Binder variants against a Poribacteria DUF433 protein

A tryptophan, with leucines and an isoleucine nearby, marks the binding site on this DUF433 domain-containing protein from a Poribacteria bacterium. All structures and outcomes described here are computed predictions, and none comes from an assay.

Target sequence: MELRDYFDFNSEIDIRIKGHRIAIQHVLNKYREGKGVEELHRRFPTLSMEKIYATILYYLTNKSEVEVYLERERLMDAEAGKLIEAYGRTPTLINWEERLEAARQKLIAEGKYPMMPQPVSEDPAV

Starting binder: SLSPKQIIRKKLMGTFHAILGNIEDPEQRKEMKKVMRQIMKDFQEVFDKLDKELGATPDEEDTKD

The binder has 65 residues and two helices. Its Lys11, Leu12, Ile39 and Phe43 surround that tryptophan, target Trp96, while the end of its first helix meets target loops around Arg21 and Thr46. The starting design is the first lead, and each variant is built on and compared with the current lead.

1. Glutamate 31 to glutamine and glutamate 53 to valine, both in the second helix, leave predicted binding essentially unchanged. Gln31 rests more fully against target Leu107, while Val53 gives up a hydrogen bond and most of the contact with target Tyr87. The changes may offset each other, or both may matter little. Neither is kept.

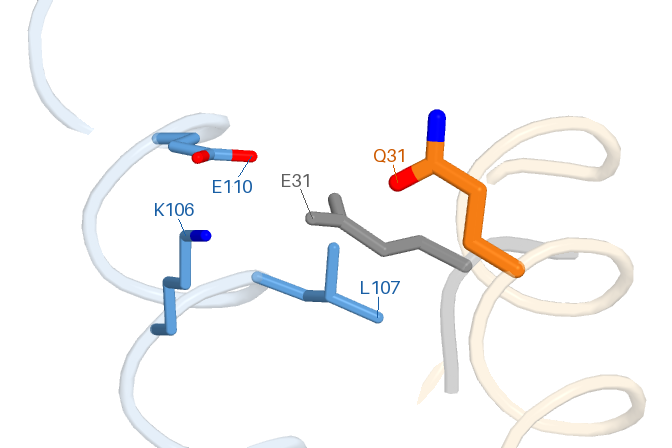
Glutamate 31 to glutamine beside target Lys106, Leu107 and Glu110, with the old side chain gray, the new one orange and target residues blue. Each close-up shows one of several predicted models, with close polar atoms joined by dashes; the text goes by what most predictions agree on, which may be fewer bonds.

2. Asparagine 22 to glutamine, at the end of the first helix, improves predicted binding. Asn22 hydrogen-bonds to target Tyr113 and the backbone of Arg43 and Phe44; Gln22 instead lies against target Arg43, Phe44 and Arg104. Binder Lys11 also loses contact with target Ile84. The longer side chain may fit better between loop and helix, despite the lost bonds. This variant becomes the current lead.

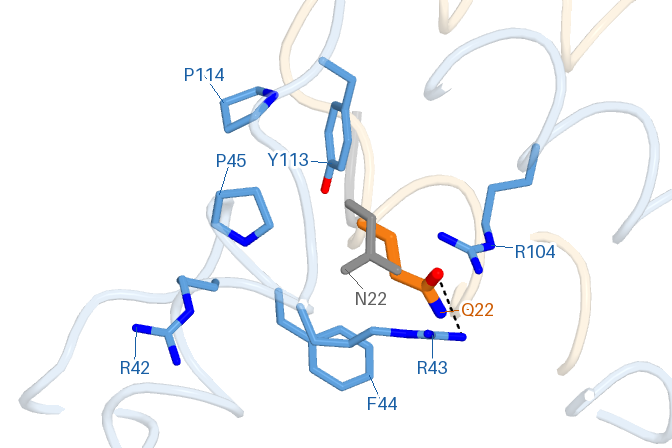
Asparagine 22 to glutamine, with target Arg43, Phe44, Pro45, Arg104 and Tyr113.

3. Glycine 14 to glutamate, in the middle of the first helix, sharply reduces predicted binding. A backbone hydrogen bond to target His26 gives way to a bond to Gln25, and the new carboxylate sits near target Asp14 and Glu73. Added bulk and charge repulsion could both contribute. Gly14 stays.

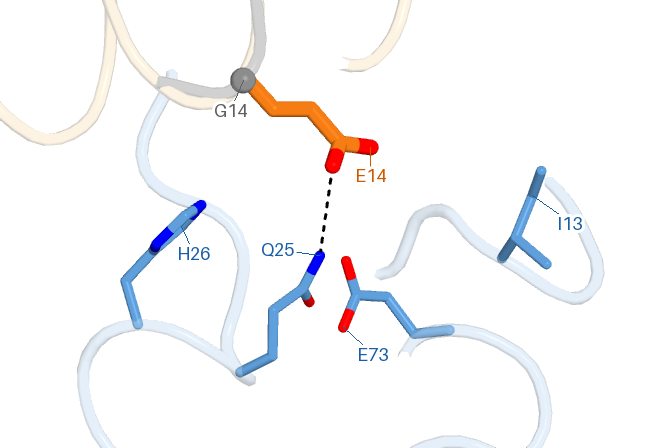
Glycine 14 to glutamate, with target Ile13, Gln25, His26 and Glu73.

4. With proline 4 to tyrosine and glycine 14 to asparagine, the modelled interface deteriorates greatly. Tyr4 keeps target Leu83 and reaches Tyr87, while binder Val46 shifts from Tyr87 to target Leu93. Asn14 retains the backbone bond to target His26. These contacts do not explain the loss or single out either edit, and both are dropped.

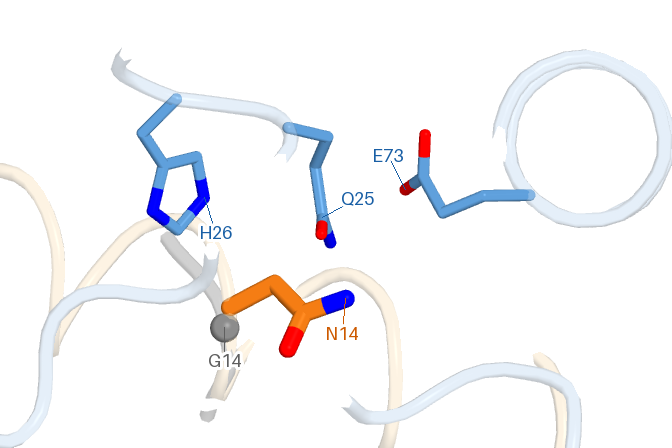
Glycine 14 to asparagine, with target Gln25, His26 and Glu73.

5. Glycine 14 to glutamine is far inferior by the score. Where glycine bonds to target His26, the variant cannot be reliably placed at all. Glutamine is neutral, which suggests that this lead has trouble accommodating a larger residue here, whatever its charge. The edit is discarded.

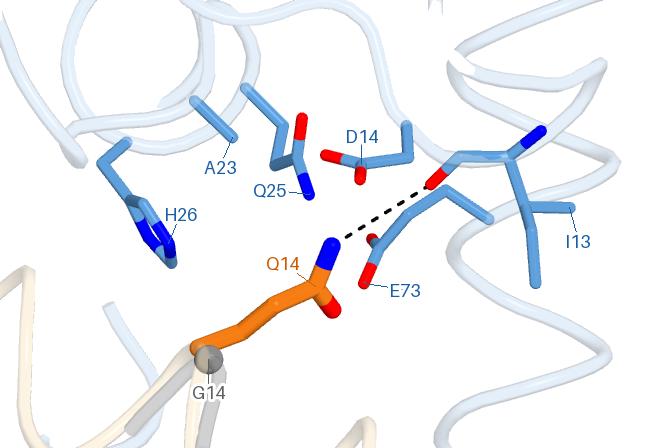
Glycine 14 to glutamine, with target Asp14, Gln25, His26 and Glu73.

6. Isoleucine 8 to tyrosine with isoleucine 39 to leucine makes the design much less likely to bind, by the model. In the current lead, Ile8 meets target Leu83 and Ile84, and Ile39 meets target Trp96 and Leu100. The variant's position is uncertain. Altered shapes may disrupt this hydrophobic patch, but either edit could be responsible, and neither is kept.

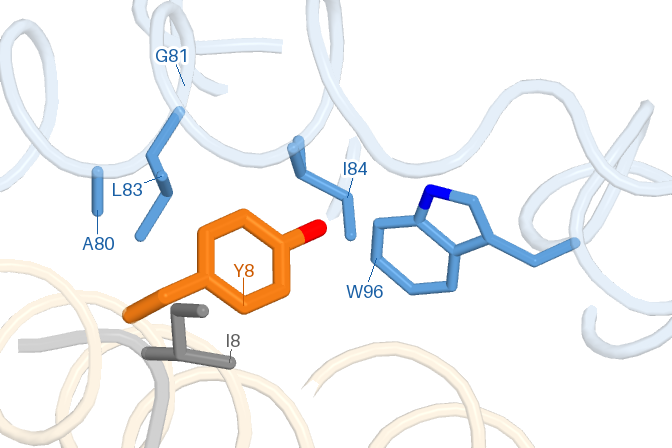
Isoleucine 8 to tyrosine, with target Ala80, Leu83, Ile84 and Trp96.

7. Leucine 12 to valine, in the first helix, has a roughly neutral predicted effect. The smaller hydrophobic side chain still reaches target Trp96. Binder Gly14 loses its bond to target His26, so that bond appears dispensable. The current lead stands.

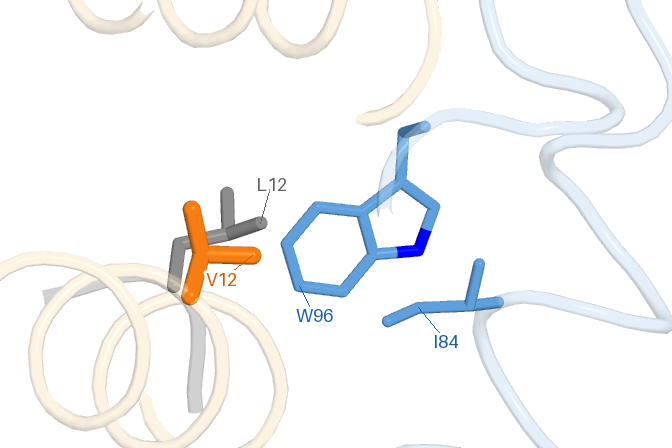
Leucine 12 to valine, with target Ile84 and Trp96.

8. For lysine 10 to glutamate with aspartate 42 to asparagine, the predicted effect is strongly negative. Lys10 bonds to the backbone of target Ile13 and forms a salt bridge with Glu73, while Asp42 pairs with target Arg99. No dependable arrangement emerges for the variant. Reversing one charge and removing the other plausibly spoils these pairings, though the effects cannot be separated. Both edits are dropped.

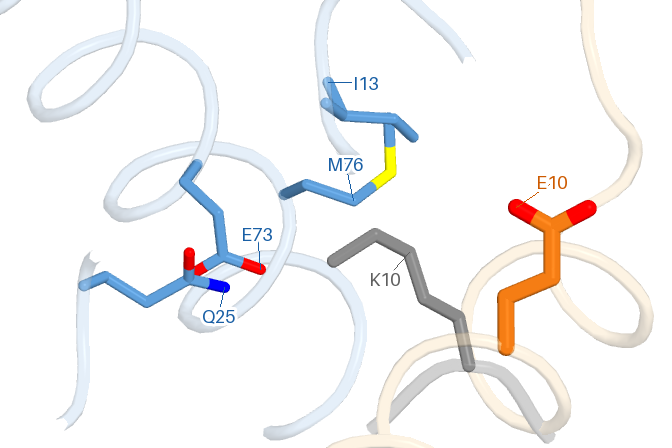
Lysine 10 to glutamate, overlaid on the earlier design's pose, with target Ile13, Gln25, Glu73 and Met76.

9. With glycine 21 to glutamate and glutamate 45 to proline, the modelled interface improves. Glu21, late in the first helix, keeps the backbone bond to target Thr46, adds hydrogen bonds to His20 and Thr46, and lies against Ile22. Binder Ala18 also reaches that isoleucine, and Lys11 regains target Ile84. Position 45, in the second helix, has no lasting target contact either way, so Glu21 is the likelier cause, though it is not isolated. Both edits enter the current lead.

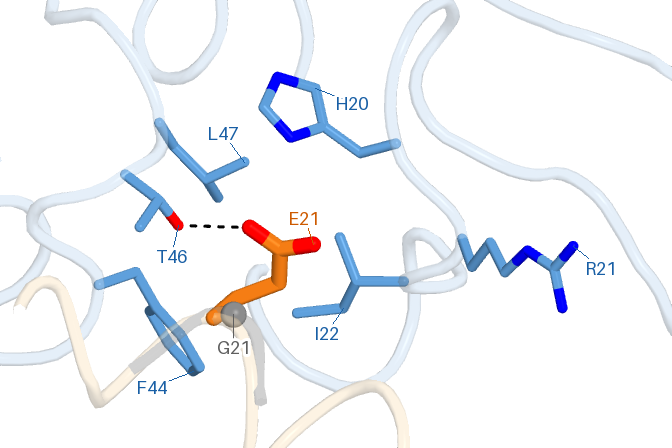
Glycine 21 to glutamate, with target His20, Ile22 and Thr46.

10. Glycine 14 to glutamate, applied to this new lead, leaves predicted binding about the same. Gly14 now only grazes target His26. Glu14 again bonds to target Gln25 near Glu73, but is no longer close to target Asp14. The contrast with variant 3 suggests that the helix now sits a little differently, with more tolerance here. The edit is not adopted.

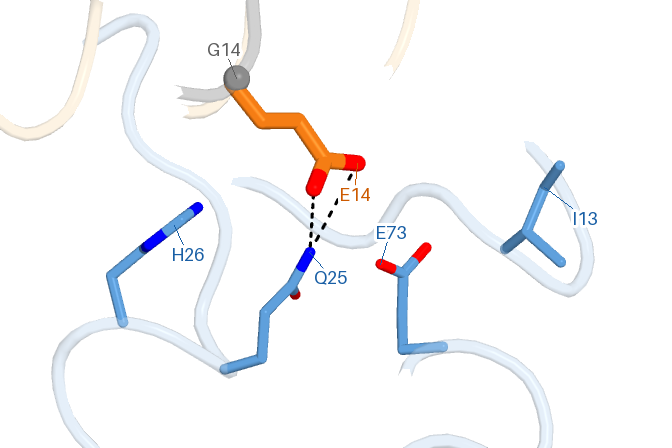
Glycine 14 to glutamate, with target Ile13, Gln25, His26 and Glu73.

11. Leucine 12 to valine with glutamate 24 to aspartate is about level by the score. Val12 still touches target Trp96, and Asp24, in the loop between the helices, still touches target Pro45. Shorter side chains of the same character seem sufficient, and the current lead is retained.

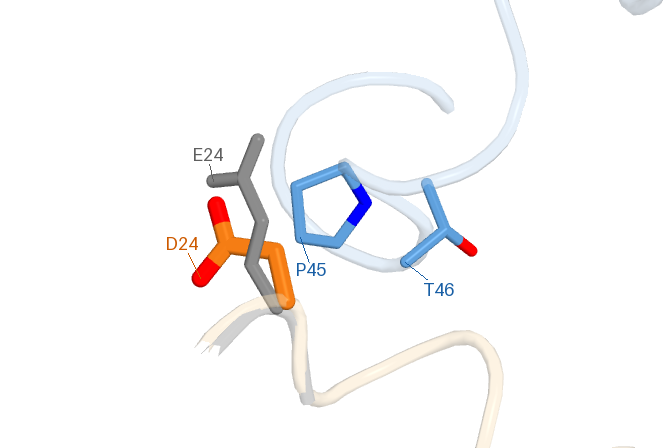
Glutamate 24 to aspartate, with target Pro45 and Thr46.

12. Glutamate 21 to aspartate makes no appreciable difference to predicted binding. The shorter acid preserves the hydrogen bonds to target His20 and Thr46 and the contact with Ile22, so either length appears to fit. Glu21 stays.

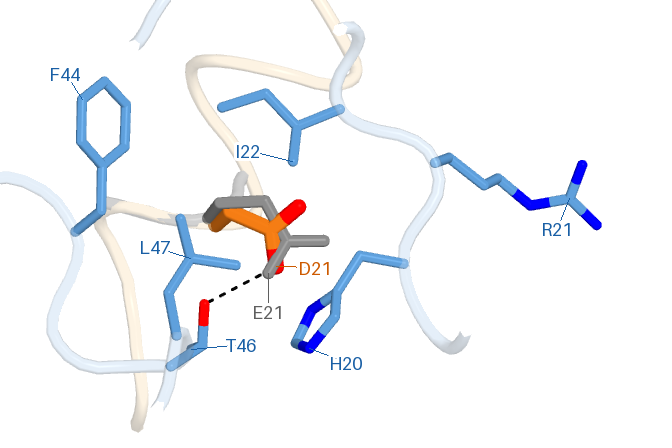
Glutamate 21 to aspartate, with target His20, Ile22 and Thr46.

13. After leucine 2 to glutamine and lysine 10 to arginine, the design is about as likely to bind, by the model. Gln2, near the binder's start, loosens the contact with target Met76. Arg10 reaches that methionine and keeps lysine's interactions with target Ile13 and Glu73, as suits a conserved positive charge. Binder Gln22 gains a hydrogen bond to target Arg43. Neither edit is carried forward.

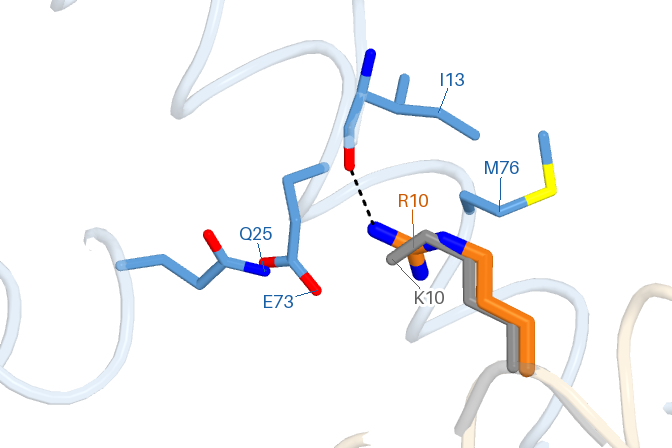
Lysine 10 to arginine, with target Ile13, Glu73 and Met76.

14. Histidine 17 to tyrosine and isoleucine 19 to methionine, both in the first helix, leave predicted binding effectively unchanged. A ring still lies against target Arg21, and a hydrophobic chain against Leu100 and Arg104. Binder Lys11 and Asp42 lose contact with target Ile84 and Leu93, respectively, at no evident net cost. The current lead stands.

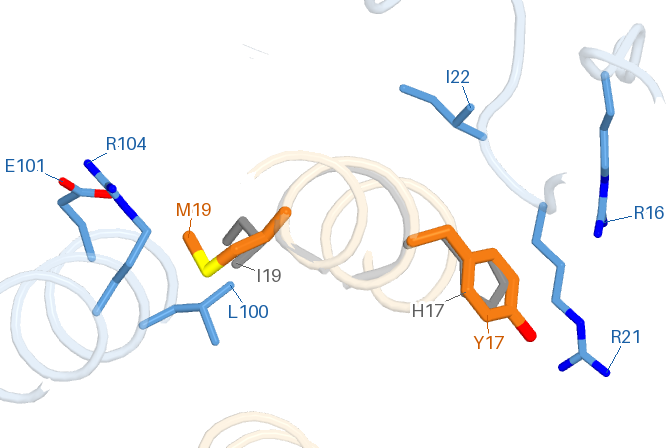
Histidine 17 to tyrosine and isoleucine 19 to methionine, with target Arg21, Leu100 and Arg104.

15. Leucine 54 to phenylalanine with lysine 64 to leucine is superior by the score. Neither original residue holds a target contact; Phe54, in the second helix, only brushes target Tyr87, and Leu64, in the tail, only brushes target Arg21. Nearby, however, binder Asp62 gains a salt bridge with target Arg16, and Thr63 and Asp65 gain backbone hydrogen bonds to Arg21. The benefit may be indirect, through a repositioned tail, and cannot be assigned to one edit. Both join the current lead.

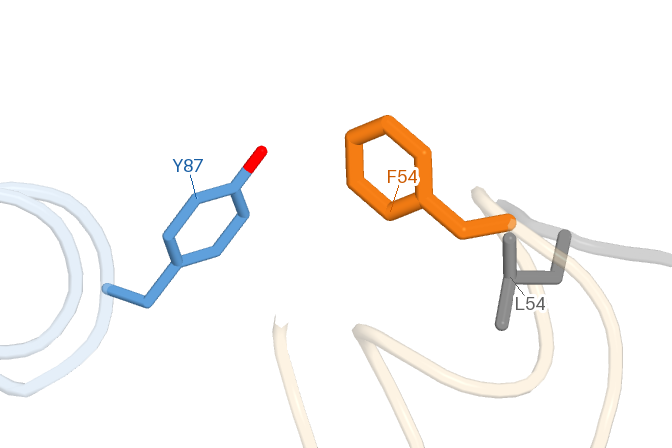
Leucine 54 to phenylalanine, with target Tyr87.

16. Valine 35 to tyrosine, in the second helix, has little predicted effect. Tyr35 keeps target Ala103, reaches Leu100 and hydrogen-bonds to Arg99. Meanwhile binder Lys11 loses target Ile84 and binder Ile39 loses target Trp96, which may cancel the gain. Val35 stays.

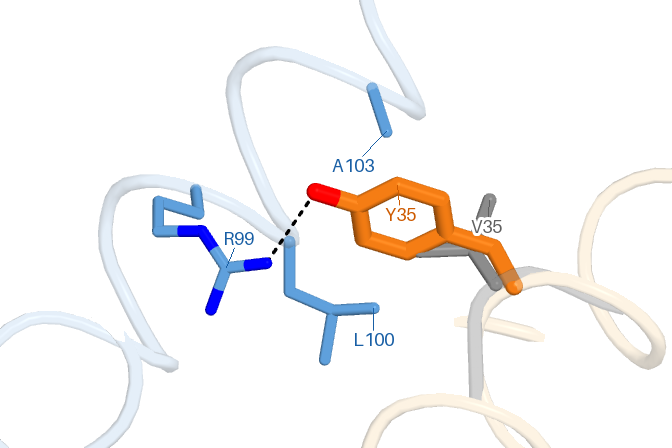
Valine 35 to tyrosine, with target Arg99, Leu100 and Ala103.

17. Glutamate 31 to isoleucine leaves predicted binding much as it is. Either side chain rests on target Leu107, while binder Lys11 and Ile39 lose contact with target Trp96 in the variant. Added hydrophobicity brings no apparent net benefit, and the edit is not kept.

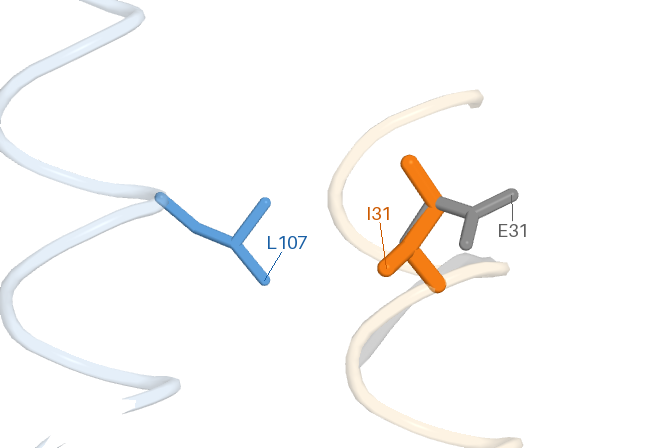
Glutamate 31 to isoleucine, with target Leu107.

The best design overall is variant 15, with predicted binding greatly improved over the start and a confidently modelled interface. It carries glycine 21 to glutamate, asparagine 22 to glutamine, glutamate 45 to proline, leucine 54 to phenylalanine and lysine 64 to leucine.

Final binder: SLSPKQIIRKKLMGTFHAILEQIEDPEQRKEMKKVMRQIMKDFQPVFDKLDKEFGATPDEEDTLD

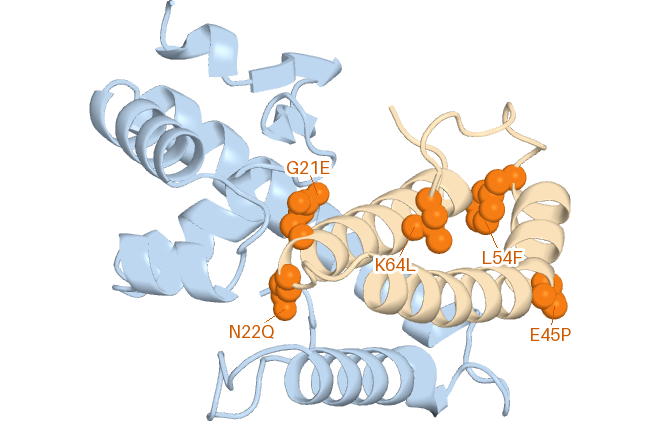
The final complex, with the target pale blue, the binder pale orange and side chains that differ from the start as orange spheres.

The predictions favor a hydrophobic face, built from binder positions 7, 8, 12, 16, 19, 39 and 43, over target Leu83, Ile84, Trp96 and Leu100. Around it, they favor a positive residue at 10, lysine at 11 facing target Asp77, and aspartate at 42 facing target Arg99. At the target's loops, the preferred designs have glutamine at 22, either acid at 21 to bond with target His20 and Thr46, and a tail that reaches target Arg16 and Arg21. Binder positions 12, 17, 19, 24, 31 and 35 accept the substitutions tried without gain. The predictions argue against combining tyrosine at 8 with leucine at 39, or an acid at 10 with asparagine at 42. Glycine is the safest choice at 14, where a larger residue is tolerated only in a design already carrying Glu21 and Pro45.